Q: The target is a GAF domain-containing protein from Cyanophyceae, and the binder is a 66-residue minibinder. The surface it covers combines a greasy patch, a flexible loop with acidic residues, and a stretch rich in positive charge. These are the two chains.
Target: MQLPAALETVFADNSEPDAIFQALLPALCNELQTDRCFLYLRNPHNQKGKVAYCWRRSAEIPDVTDSEWSKEPESLAAEDPLFSAALQAKPSVYVEDVETANPEVVNLAFERKHFGHRALIHAHLCEDDLLWGILQPCIFGKPRAWSESDRAIITELEQRLTPLAITYVKTVGM
Starting binder: MDEWFRKRAYKRAIRNPAFMSFVFEELGAEGMTPEEFLEELKKYYGDPGELAEEIKEAVKKYFEKR

This is the structural model for those sequences.
Amino acid sequence: MQLPAALETVFADNSEPDAIFQALLPALCNELQTDRCFLYLRNPHNQKGKVAYCWRRSAEIPDVTDSEWSKEPESLAAEDPLFSAALQAKPSVYVEDVETANPEVVNLAFERKHFGHRALIHAHLCEDDLLWGILQPCIFGKPRAWSESDRAIITELEQRLTPLAITYVKTVGM
Amino acid sequence: MDEWFRKRAYKRAIRNPAFMSFVFEELGAEGMTPEEFLEELKKYYGDPGELAEEIKEAVKKYFEKR
Repeated sequence: MQLPAALETVFADNSEPDAIFQALLPALCNELQTDRCFLYLRNPHNQKGKVAYCWRRSAEIPDVTDSEWSKEPESLAAEDPLFSAALQAKPSVYVEDVETANPEVVNLAFERKHFGHRALIHAHLCEDDLLWGILQPCIFGKPRAWSESDRAIITELEQRLTPLAITYVKTVGM
Repeated sequence: MDEWFRKRAYKRAIRNPAFMSFVFEELGAEGMTPEEFLEELKKYYGDPGELAEEIKEAVKKYFEKR
């Protein structure tokens, strides 16, 4: 599948993972009309990760960028079922509304405490059943029905971003 | 079992004013003193542990800027 032109341009104009990640998040938010997008990156071999990139439509949206890589606790999957699905390399999860989502899929209290979003996509960047990253566009204040077009864009981005995430994590010496 | 999440939440509040503002609004802290808000943060995220002095200073700075 071809991405919308604005997103194809990000990949055409940039080759380094850092440059692609920086340009991609605002372009994706413009394309999906989402309010924030962040990219969680991790090394599955030592379980260290962080929110490495975060773009916000406006200043009042919380910045969830982490300054340091840190080891994920074994309890993380138990408290964050979206992360649990990601660690198991399950399909990406499309959450229309955290307030009405199945509590086995979304821990509402966790989402409220740490992120504040109302609707989100939890896109899994996996290779060989190993999770290297999570791309997370979201909306504040209202639910969102994620269209077939939205899902097609995210599915293609999963394929394109995964090798870049792997390169990035290995390059920074994680 | 909230230690990892707690540390990250406190570190974000310390380093990112937009995150501090988000928590301020979430806790309905308008009209609180810095000390009252700090107590509400502890109820919400738990004991800051080794970050206690940093979060206290960050809250103080946040209130001075508002």
How does the starting design sit on that surface?

A: Three binder helices share the work. On helix 1, Phe5 packs on the target's Leu76, Glu79 and Phe110, Trp4 reaches its Ser70 to Leu76 stretch, and Arg12 engages its Val64 and Asp66. On helix 2, Phe19 and Phe22 lie against the target's Val64, Pro62 and Gly116. On helix 3, Tyr44 and Tyr45 hold its Lys113. The structures and binding outcomes discussed here all come from computation; none has been measured.

Q: The starting design is the first reference. Begin with Glu26 to Gln, on helix 2. Does this substitution reduce the binder's predicted affinity for the target?

A: Yes, it is predicted to reduce it. Glu26 has no steady target contact, whereas Gln26 hydrogen-bonds through its side chain to the backbone of the target's Arg112, and the binder's Phe22 gains packing on Phe115. Those gains don't explain the decline. The starting design remains the best so far.

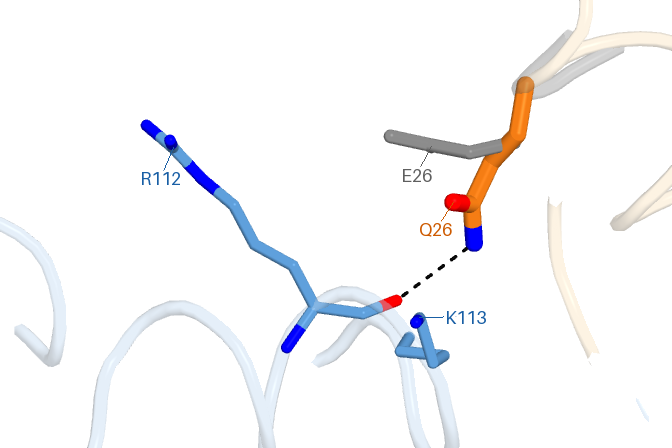
Close-up of Glu26 to Gln, with the old side chain gray, the new one orange, and the target's Arg112 and Lys113 blue. Here and below, any dashes link polar atoms that lie close in one sampled model; only those that persist from model to model count as bonds in the text.

Q: Consider Met1 to Arg, in the loop before helix 1. Does it raise, lower or preserve predicted binding?

A: It lowers it. Met1 only grazes the target's Glu79, and Arg1 makes no steady contact, so the opposite charges never pair. The binder's Phe5 also loses packing on Glu79, and its Arg15 loses Ser67. A plausible reason is that a charged side chain, left unpaired, offers less here than a nonpolar one. The substitution is not kept.

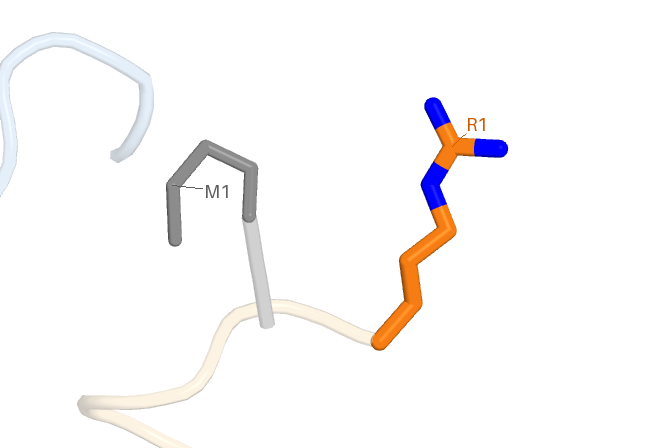
Close-up of Met1 to Arg, with the old binder laid onto the new pose and no target residue close enough to be drawn.

Q: Is predicted binding preserved in the Tyr45 to Lys variant, on helix 3?

A: No, it is expected to be much reduced. Tyr45 packs on the target's Lys113 and hydrogen-bonds to its backbone. The model cannot place the Lys45 variant with confidence, so its new contacts can't be read. Repulsion between two lysines is a likely contributor. Tyr45 stays.

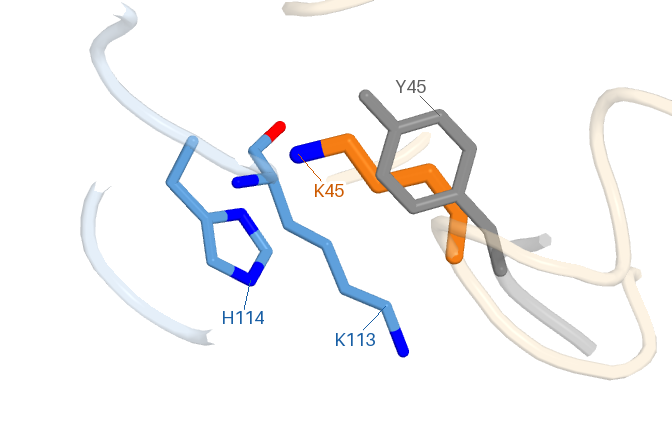
Close-up of Tyr45 to Lys, with the variant laid onto the earlier design's pose and the target's Lys113 and His114 drawn.

Q: Next door is Tyr44. Does the Tyr44 to His candidate retain less predicted affinity than the best design so far?

A: Yes, far less. Tyr44 packs on the target's Lys113, and its backbone hydrogen-bonds there too. His44 keeps the backbone bond but loses the packing. The smaller ring probably covers the lysine less well. Tyrosine remains.

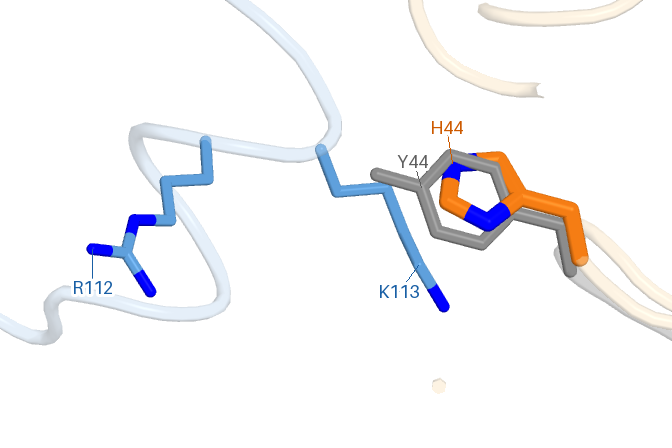
Close-up of Tyr44 to His, with the target's Arg112 and Lys113.

Q: Is predicted binding worse or better with Arg12 to Lys, on helix 1?

A: Much worse. Arg12 packs on the target's Val64, hydrogen-bonds to its backbone and forms a salt bridge with Asp66. Lys12 keeps the packing and the salt bridge but loses the hydrogen bond, even as the binder's Arg15 gains one to the backbone of Thr65. Arginine seems to be valued for doing both polar jobs at once. Arg12 stays.

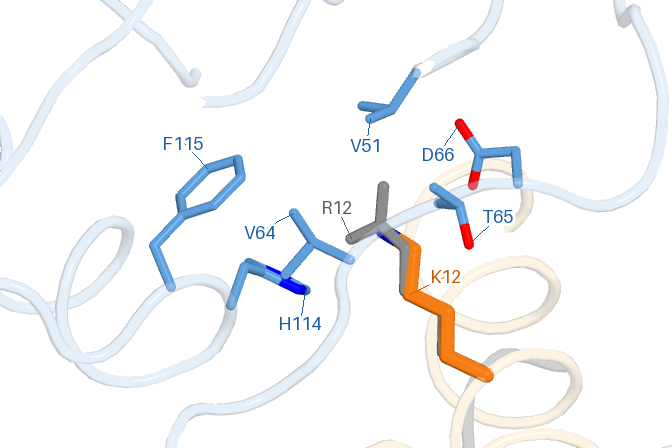
Close-up of Arg12 to Lys, with the target's Val51, Val64, Thr65, Asp66, His114 and Phe115.

Q: Does Tyr44 to Asp reduce the predicted affinity?

A: Yes, it reduces it. Asp44 gains a salt bridge with the target's Lys113 and keeps the backbone hydrogen bond, but gives up tyrosine's packing. Elsewhere, Phe22 packs on Lys113, His114 and Phe115, while Tyr45 loses its hydrogen bond to Lys113. The new charge pair apparently doesn't repay the loss of a large aromatic side chain. The substitution is dropped.

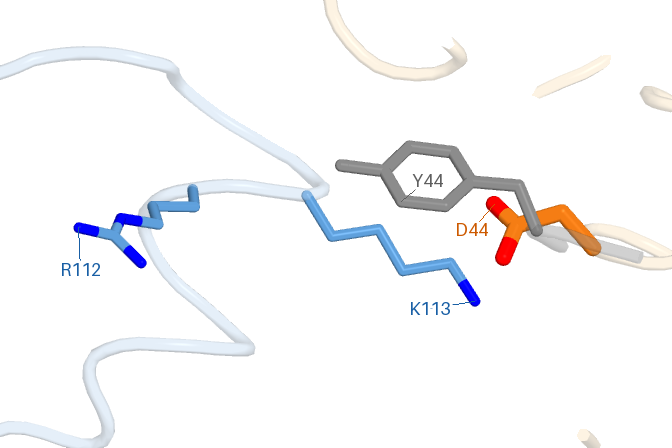
Close-up of Tyr44 to Asp, with the target's Arg112 and Lys113.

Q: Consider Phe19 to Trp, on helix 2. Does it raise, lower or preserve predicted binding?

A: It lowers it sharply. Phe19 packs on the target's Val64; Trp19 touches more, adding Pro62, His114 and Phe115, and Arg12 gains a hydrogen bond to the backbone of His114. Against that, Trp4 loses Glu72 and Arg15 loses Ser67. The extra bulk may strain the fit, but the contacts don't settle it. Phe19 is retained.

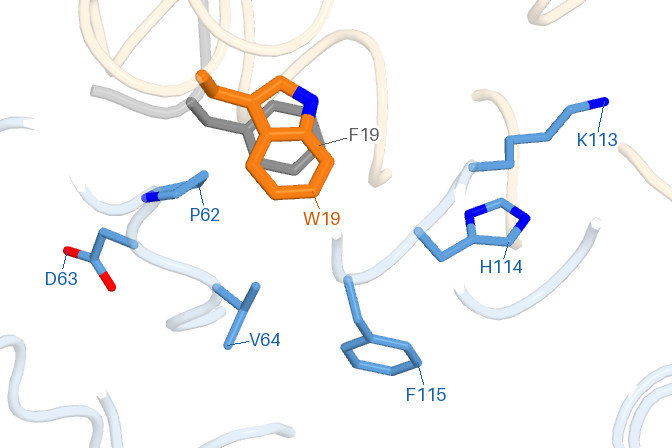
Close-up of Phe19 to Trp, with the target's Pro62, Asp63, Val64, Lys113, His114 and Phe115.

Q: Is predicted binding preserved in the Tyr44 to Glu variant?

A: No, it's reduced. Glu44 keeps both the packing and the backbone hydrogen bond to the target's Lys113 and adds a salt bridge. Phe22 also gains Lys113, His114 and Phe115, while Trp4 loses Glu72. As with aspartate, the missing aromatic ring is the likeliest cost. Tyr44 stays.

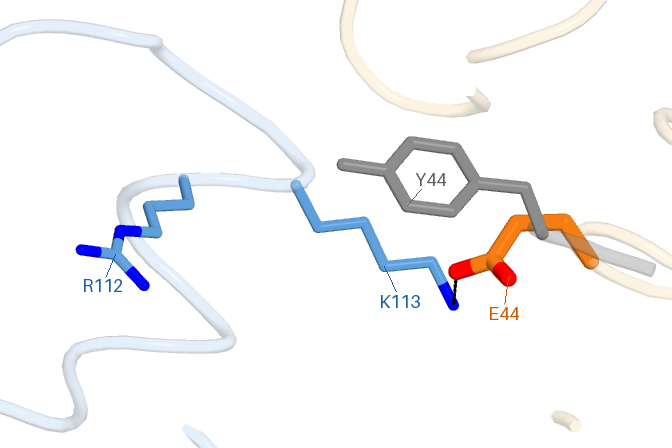
Close-up of Tyr44 to Glu, with the target's Arg112 and Lys113.

Q: Does the Met20 to Pro candidate, changed on helix 2, retain less predicted affinity than the best design so far?

A: Yes, it retains less. Neither side chain steadily touches the target, so any effect is indirect. Arg15 trades packing on Ser67 for a hydrogen bond to the backbone of Thr65, Asn16 gains one to the backbone of Asp63, and Ala18 gains Glu60, but Phe19 loses Val64. Proline's rigid backbone may be shifting its neighbours. Met20 remains.

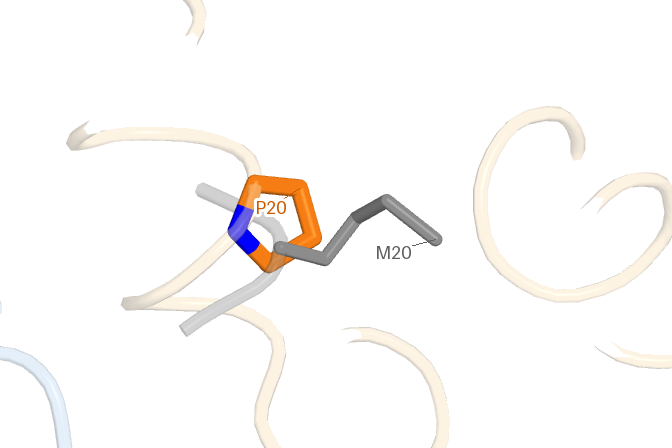
Close-up of Met20 to Pro, with no target residue close enough to be drawn.

Q: Is predicted binding worse or better with Arg12 to Tyr?

A: Much worse. Tyr12 still packs on the target's Val64 and hydrogen-bonds to its backbone, and it packs on and hydrogen-bonds to Asp66, but the salt bridge is gone. Arg15 and Ala18 gain contacts with Thr65 and Glu60, Phe19 moves from Val64 to Pro62, and Trp4 and Arg15 lose Glu72 and Ser67. Losing the positive charge beside Asp66 probably hurts. Arg12 stays.

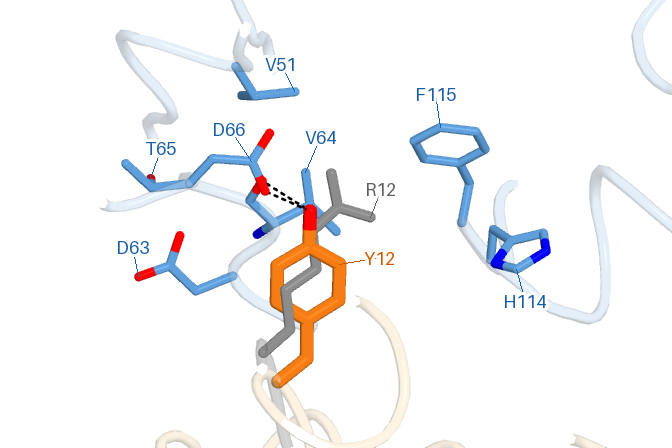
Close-up of Arg12 to Tyr, with the target's Val51, Asp63, Val64, Thr65, Asp66, His114 and Phe115.

Q: Does Trp4 to Tyr, on helix 1, reduce the predicted affinity?

A: No, it raises it. Trp4 hydrogen-bonds to the target's Ser70 and the backbone of Lys71, and packs on Glu72, Pro73 and Leu76. Tyr4 gives up both bonds and Leu76, packing on Lys71, Glu72 and Pro73, while Tyr45 gains His114. A smaller aromatic may fit more easily, though the contacts alone don't account for the gain. This substitution is carried forward in the new best design so far.

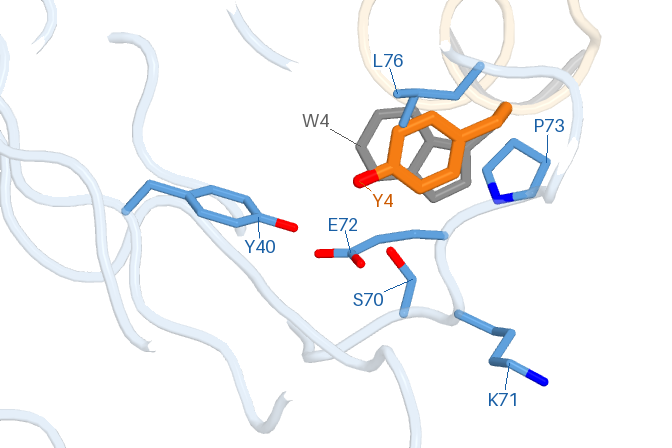
Close-up of Trp4 to Tyr, with the target's Tyr40, Ser70, Lys71, Glu72, Pro73 and Leu76.

Q: On that Tyr4 background, consider Asn16 to Asp, in the loop between helices 1 and 2. Does it raise, lower or preserve predicted binding?

A: It roughly preserves it. Asn16 packs on the target's Asp63; Asp16 keeps that, hydrogen-bonds to the Asp63 backbone and adds a salt bridge with Arg56. Phe5, Ala18 and Phe19 gain His114, Glu60 and Pro62, while Asp2, Arg15 and Tyr45 lose contacts with Glu79, Ser67 and His114. Placing a negative charge near Asp63 may offset the new salt bridge. With no clear gain, Asn16 is kept.

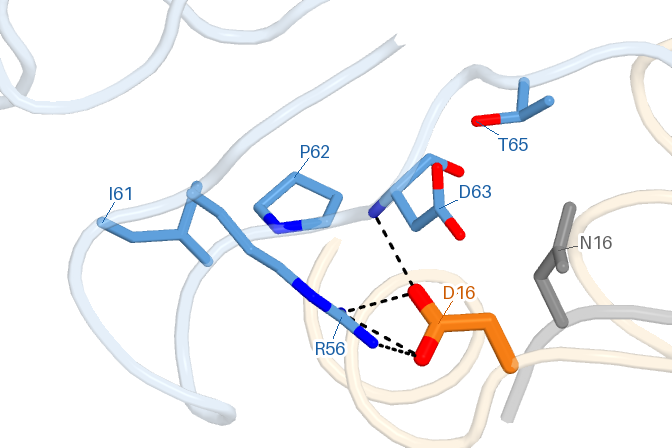
Close-up of Asn16 to Asp, with the target's Arg56, Ile61, Pro62, Asp63 and Thr65.

Q: Is predicted binding preserved in the Tyr44 to Leu variant?

A: No, it's greatly reduced. Leu44 keeps the packing and the backbone hydrogen bond to the target's Lys113, and Asn16 gains a hydrogen bond to the backbone of Asp63. But Met1 loses Lys113 and His114, and Asp2 loses Pro73. Greasiness without an aromatic ring seems not to be enough. Tyr44 stays.

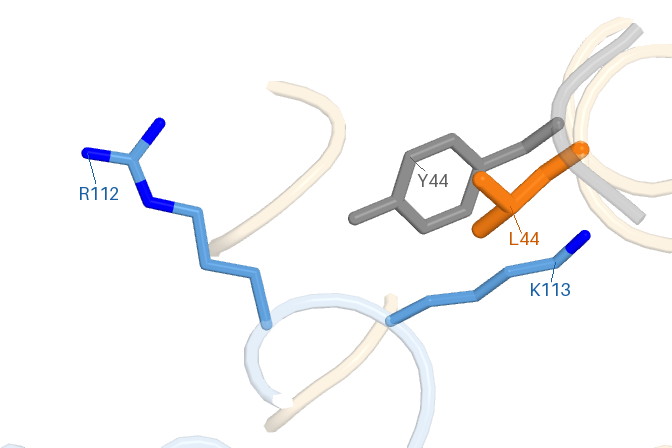
Close-up of Tyr44 to Leu, with the target's Arg112 and Lys113.

Q: Does the Met1 to Ile candidate retain less predicted affinity than the best design so far?

A: Yes, far less. In the current best, Met1 packs on the target's Lys113 and His114; Ile1 only brushes Ser75 and Glu79. Asp2 loses its contacts with Pro73, Ser75 and Glu79, though Tyr4 gains Leu76. Isoleucine, shorter and branched, may not reach the same patch. Met1 remains.

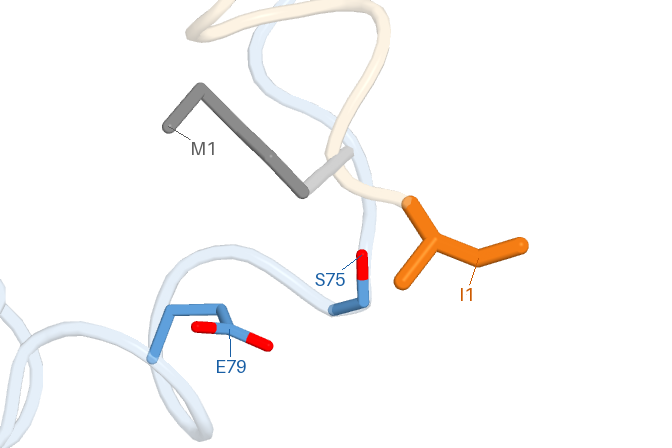
Close-up of Met1 to Ile, with the old binder laid onto the new pose and the target's Ser75 and Glu79 drawn.

Q: Is predicted binding worse or better with Phe22 to Met, on helix 2?

A: Better. Phe22 packs on the target's Pro62, Lys113 and Gly116; Met22 keeps Pro62 and Gly116. Nearby, Ala18 gains Glu60 and Ile61, and Phe19 gains Pro62. Asp2 loses its backbone hydrogen bond to Glu79 but also its like-charge proximity, and Tyr4 loses Lys71. A slimmer, flexible nonpolar side chain may let its neighbours settle closer. Met22 joins Tyr4 in the new best design so far.

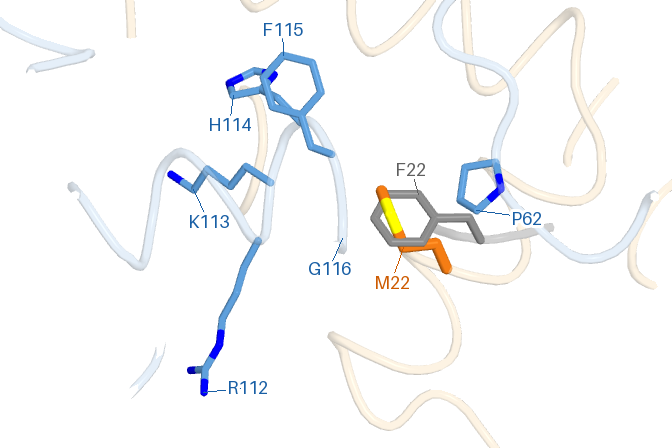
Close-up of Phe22 to Met, with the target's Pro62, Arg112, Lys113, His114, Phe115 and Gly116.

Q: Glu26 to Gln can be asked about again, now alongside Tyr4 and Met22. Does it reduce the predicted affinity?

A: No, this time it raises it. Here Glu26 already packs on the target's Arg112. Gln26 keeps that and adds two hydrogen bonds to Arg112, one from its own backbone and one from its side chain to the target's backbone. Asp2 regains its backbone bond to Glu79, with the like charges close again, while Met1, Arg15 and Ala18 lose Lys113, Thr65 and Ile61. The neutral amide probably suits this spot, but only in the altered surroundings. Gln26 is carried forward in the new best design so far.

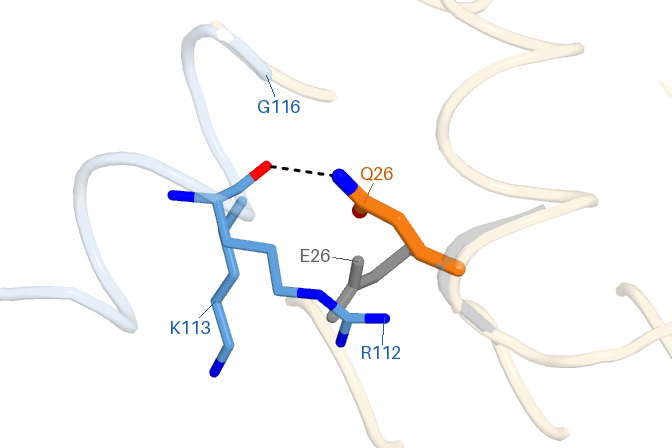
Close-up of Glu26 to Gln on the Tyr4 and Met22 background, with the target's Arg112, Lys113 and Gly116.

Q: Consider Ala18 to Leu, at the start of helix 2. Does it raise, lower or preserve predicted binding?

A: It lowers it sharply. Ala18 packs on the target's Glu60, while Leu18 packs on Ala59 instead. The larger side chain may crowd a place that suits a small one. Ala18 stays.

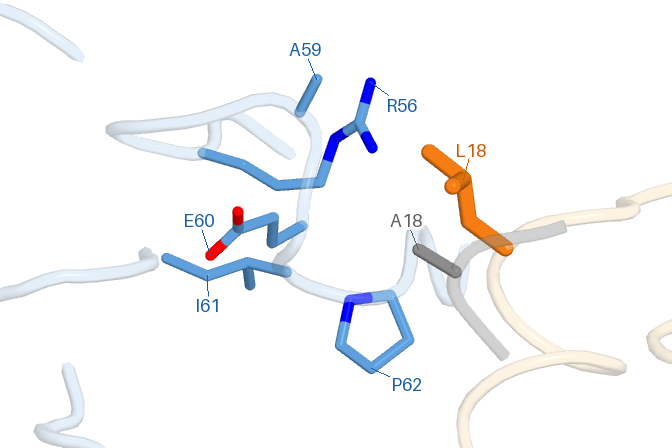
Close-up of Ala18 to Leu, with the target's Arg56, Ala59, Glu60, Ile61 and Pro62.

Q: Is predicted binding preserved in the Ala9 to Gly variant, on helix 1?

A: No, it's much reduced. Ala9 makes only slight contact with the target's His114, and Gly9 makes none. Tyr4, Phe5 and Arg8 gain Leu76, His114 and a salt bridge with Asp66, but Met1 loses His114 and Asp2 loses its backbone bond to Glu79, along with the like-charge proximity. Glycine's flexibility may loosen the helix. Ala9 is kept.

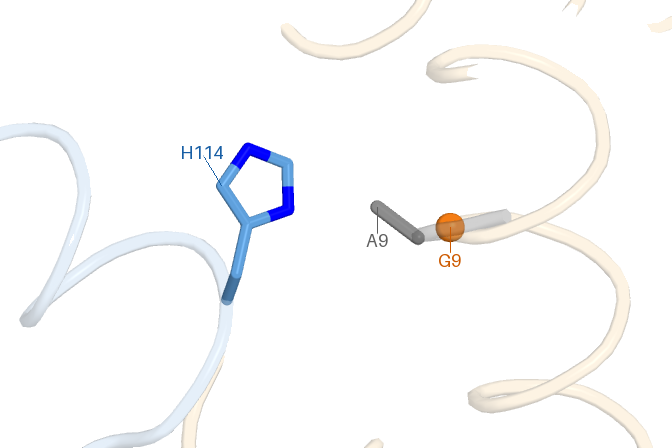
Close-up of Ala9 to Gly, with the target's His114.

Q: Which design finishes as the overall best?

A: The one carrying Trp4 to Tyr, Phe22 to Met and Glu26 to Gln, predicted to bind far better than the starting design.
Final binder: MDEYFRKRAYKRAIRNPAFMSMVFEQLGAEGMTPEEFLEELKKYYGDPGELAEEIKEAVKKYFEKR

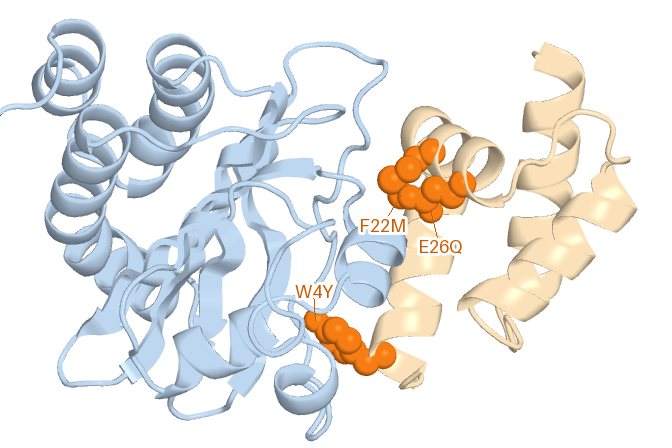
The whole final complex, with the target pale blue, the binder pale orange, and the side chains that differ from the start shown as orange spheres.

Q: What, then, does this target want from a binder?

A: The predictions favor tyrosines at binder positions 44 and 45 over the target's Lys113. At 44, histidine, leucine and both acids all fall short, even where a salt bridge forms; at 45, lysine is the one to avoid. Position 12 favors arginine, which serves the Val64 backbone and Asp66 together; lysine and tyrosine each manage only part of that.

Along helix 2, moderate size is favored: phenylalanine rather than tryptophan at 19, methionine rather than phenylalanine at 22 near Pro62, and alanine rather than leucine at 18 by Glu60. Glutamine at 26 helps beside Arg112 only once Tyr4 and Met22 are present, and which of those matters is not isolated. On helix 1, tyrosine is favored over tryptophan at 4, near Pro73, and alanine over glycine at 9. Phe5 fills the greasy patch of Leu76 and Phe110 throughout, but no substitution tests it. At position 1, methionine is favored over arginine and isoleucine, while at 16 asparagine and aspartate are predicted to be about equal.

The broader lesson is to match shape and charge together: added contacts, bulk or salt bridges do not by themselves predict a better binder here.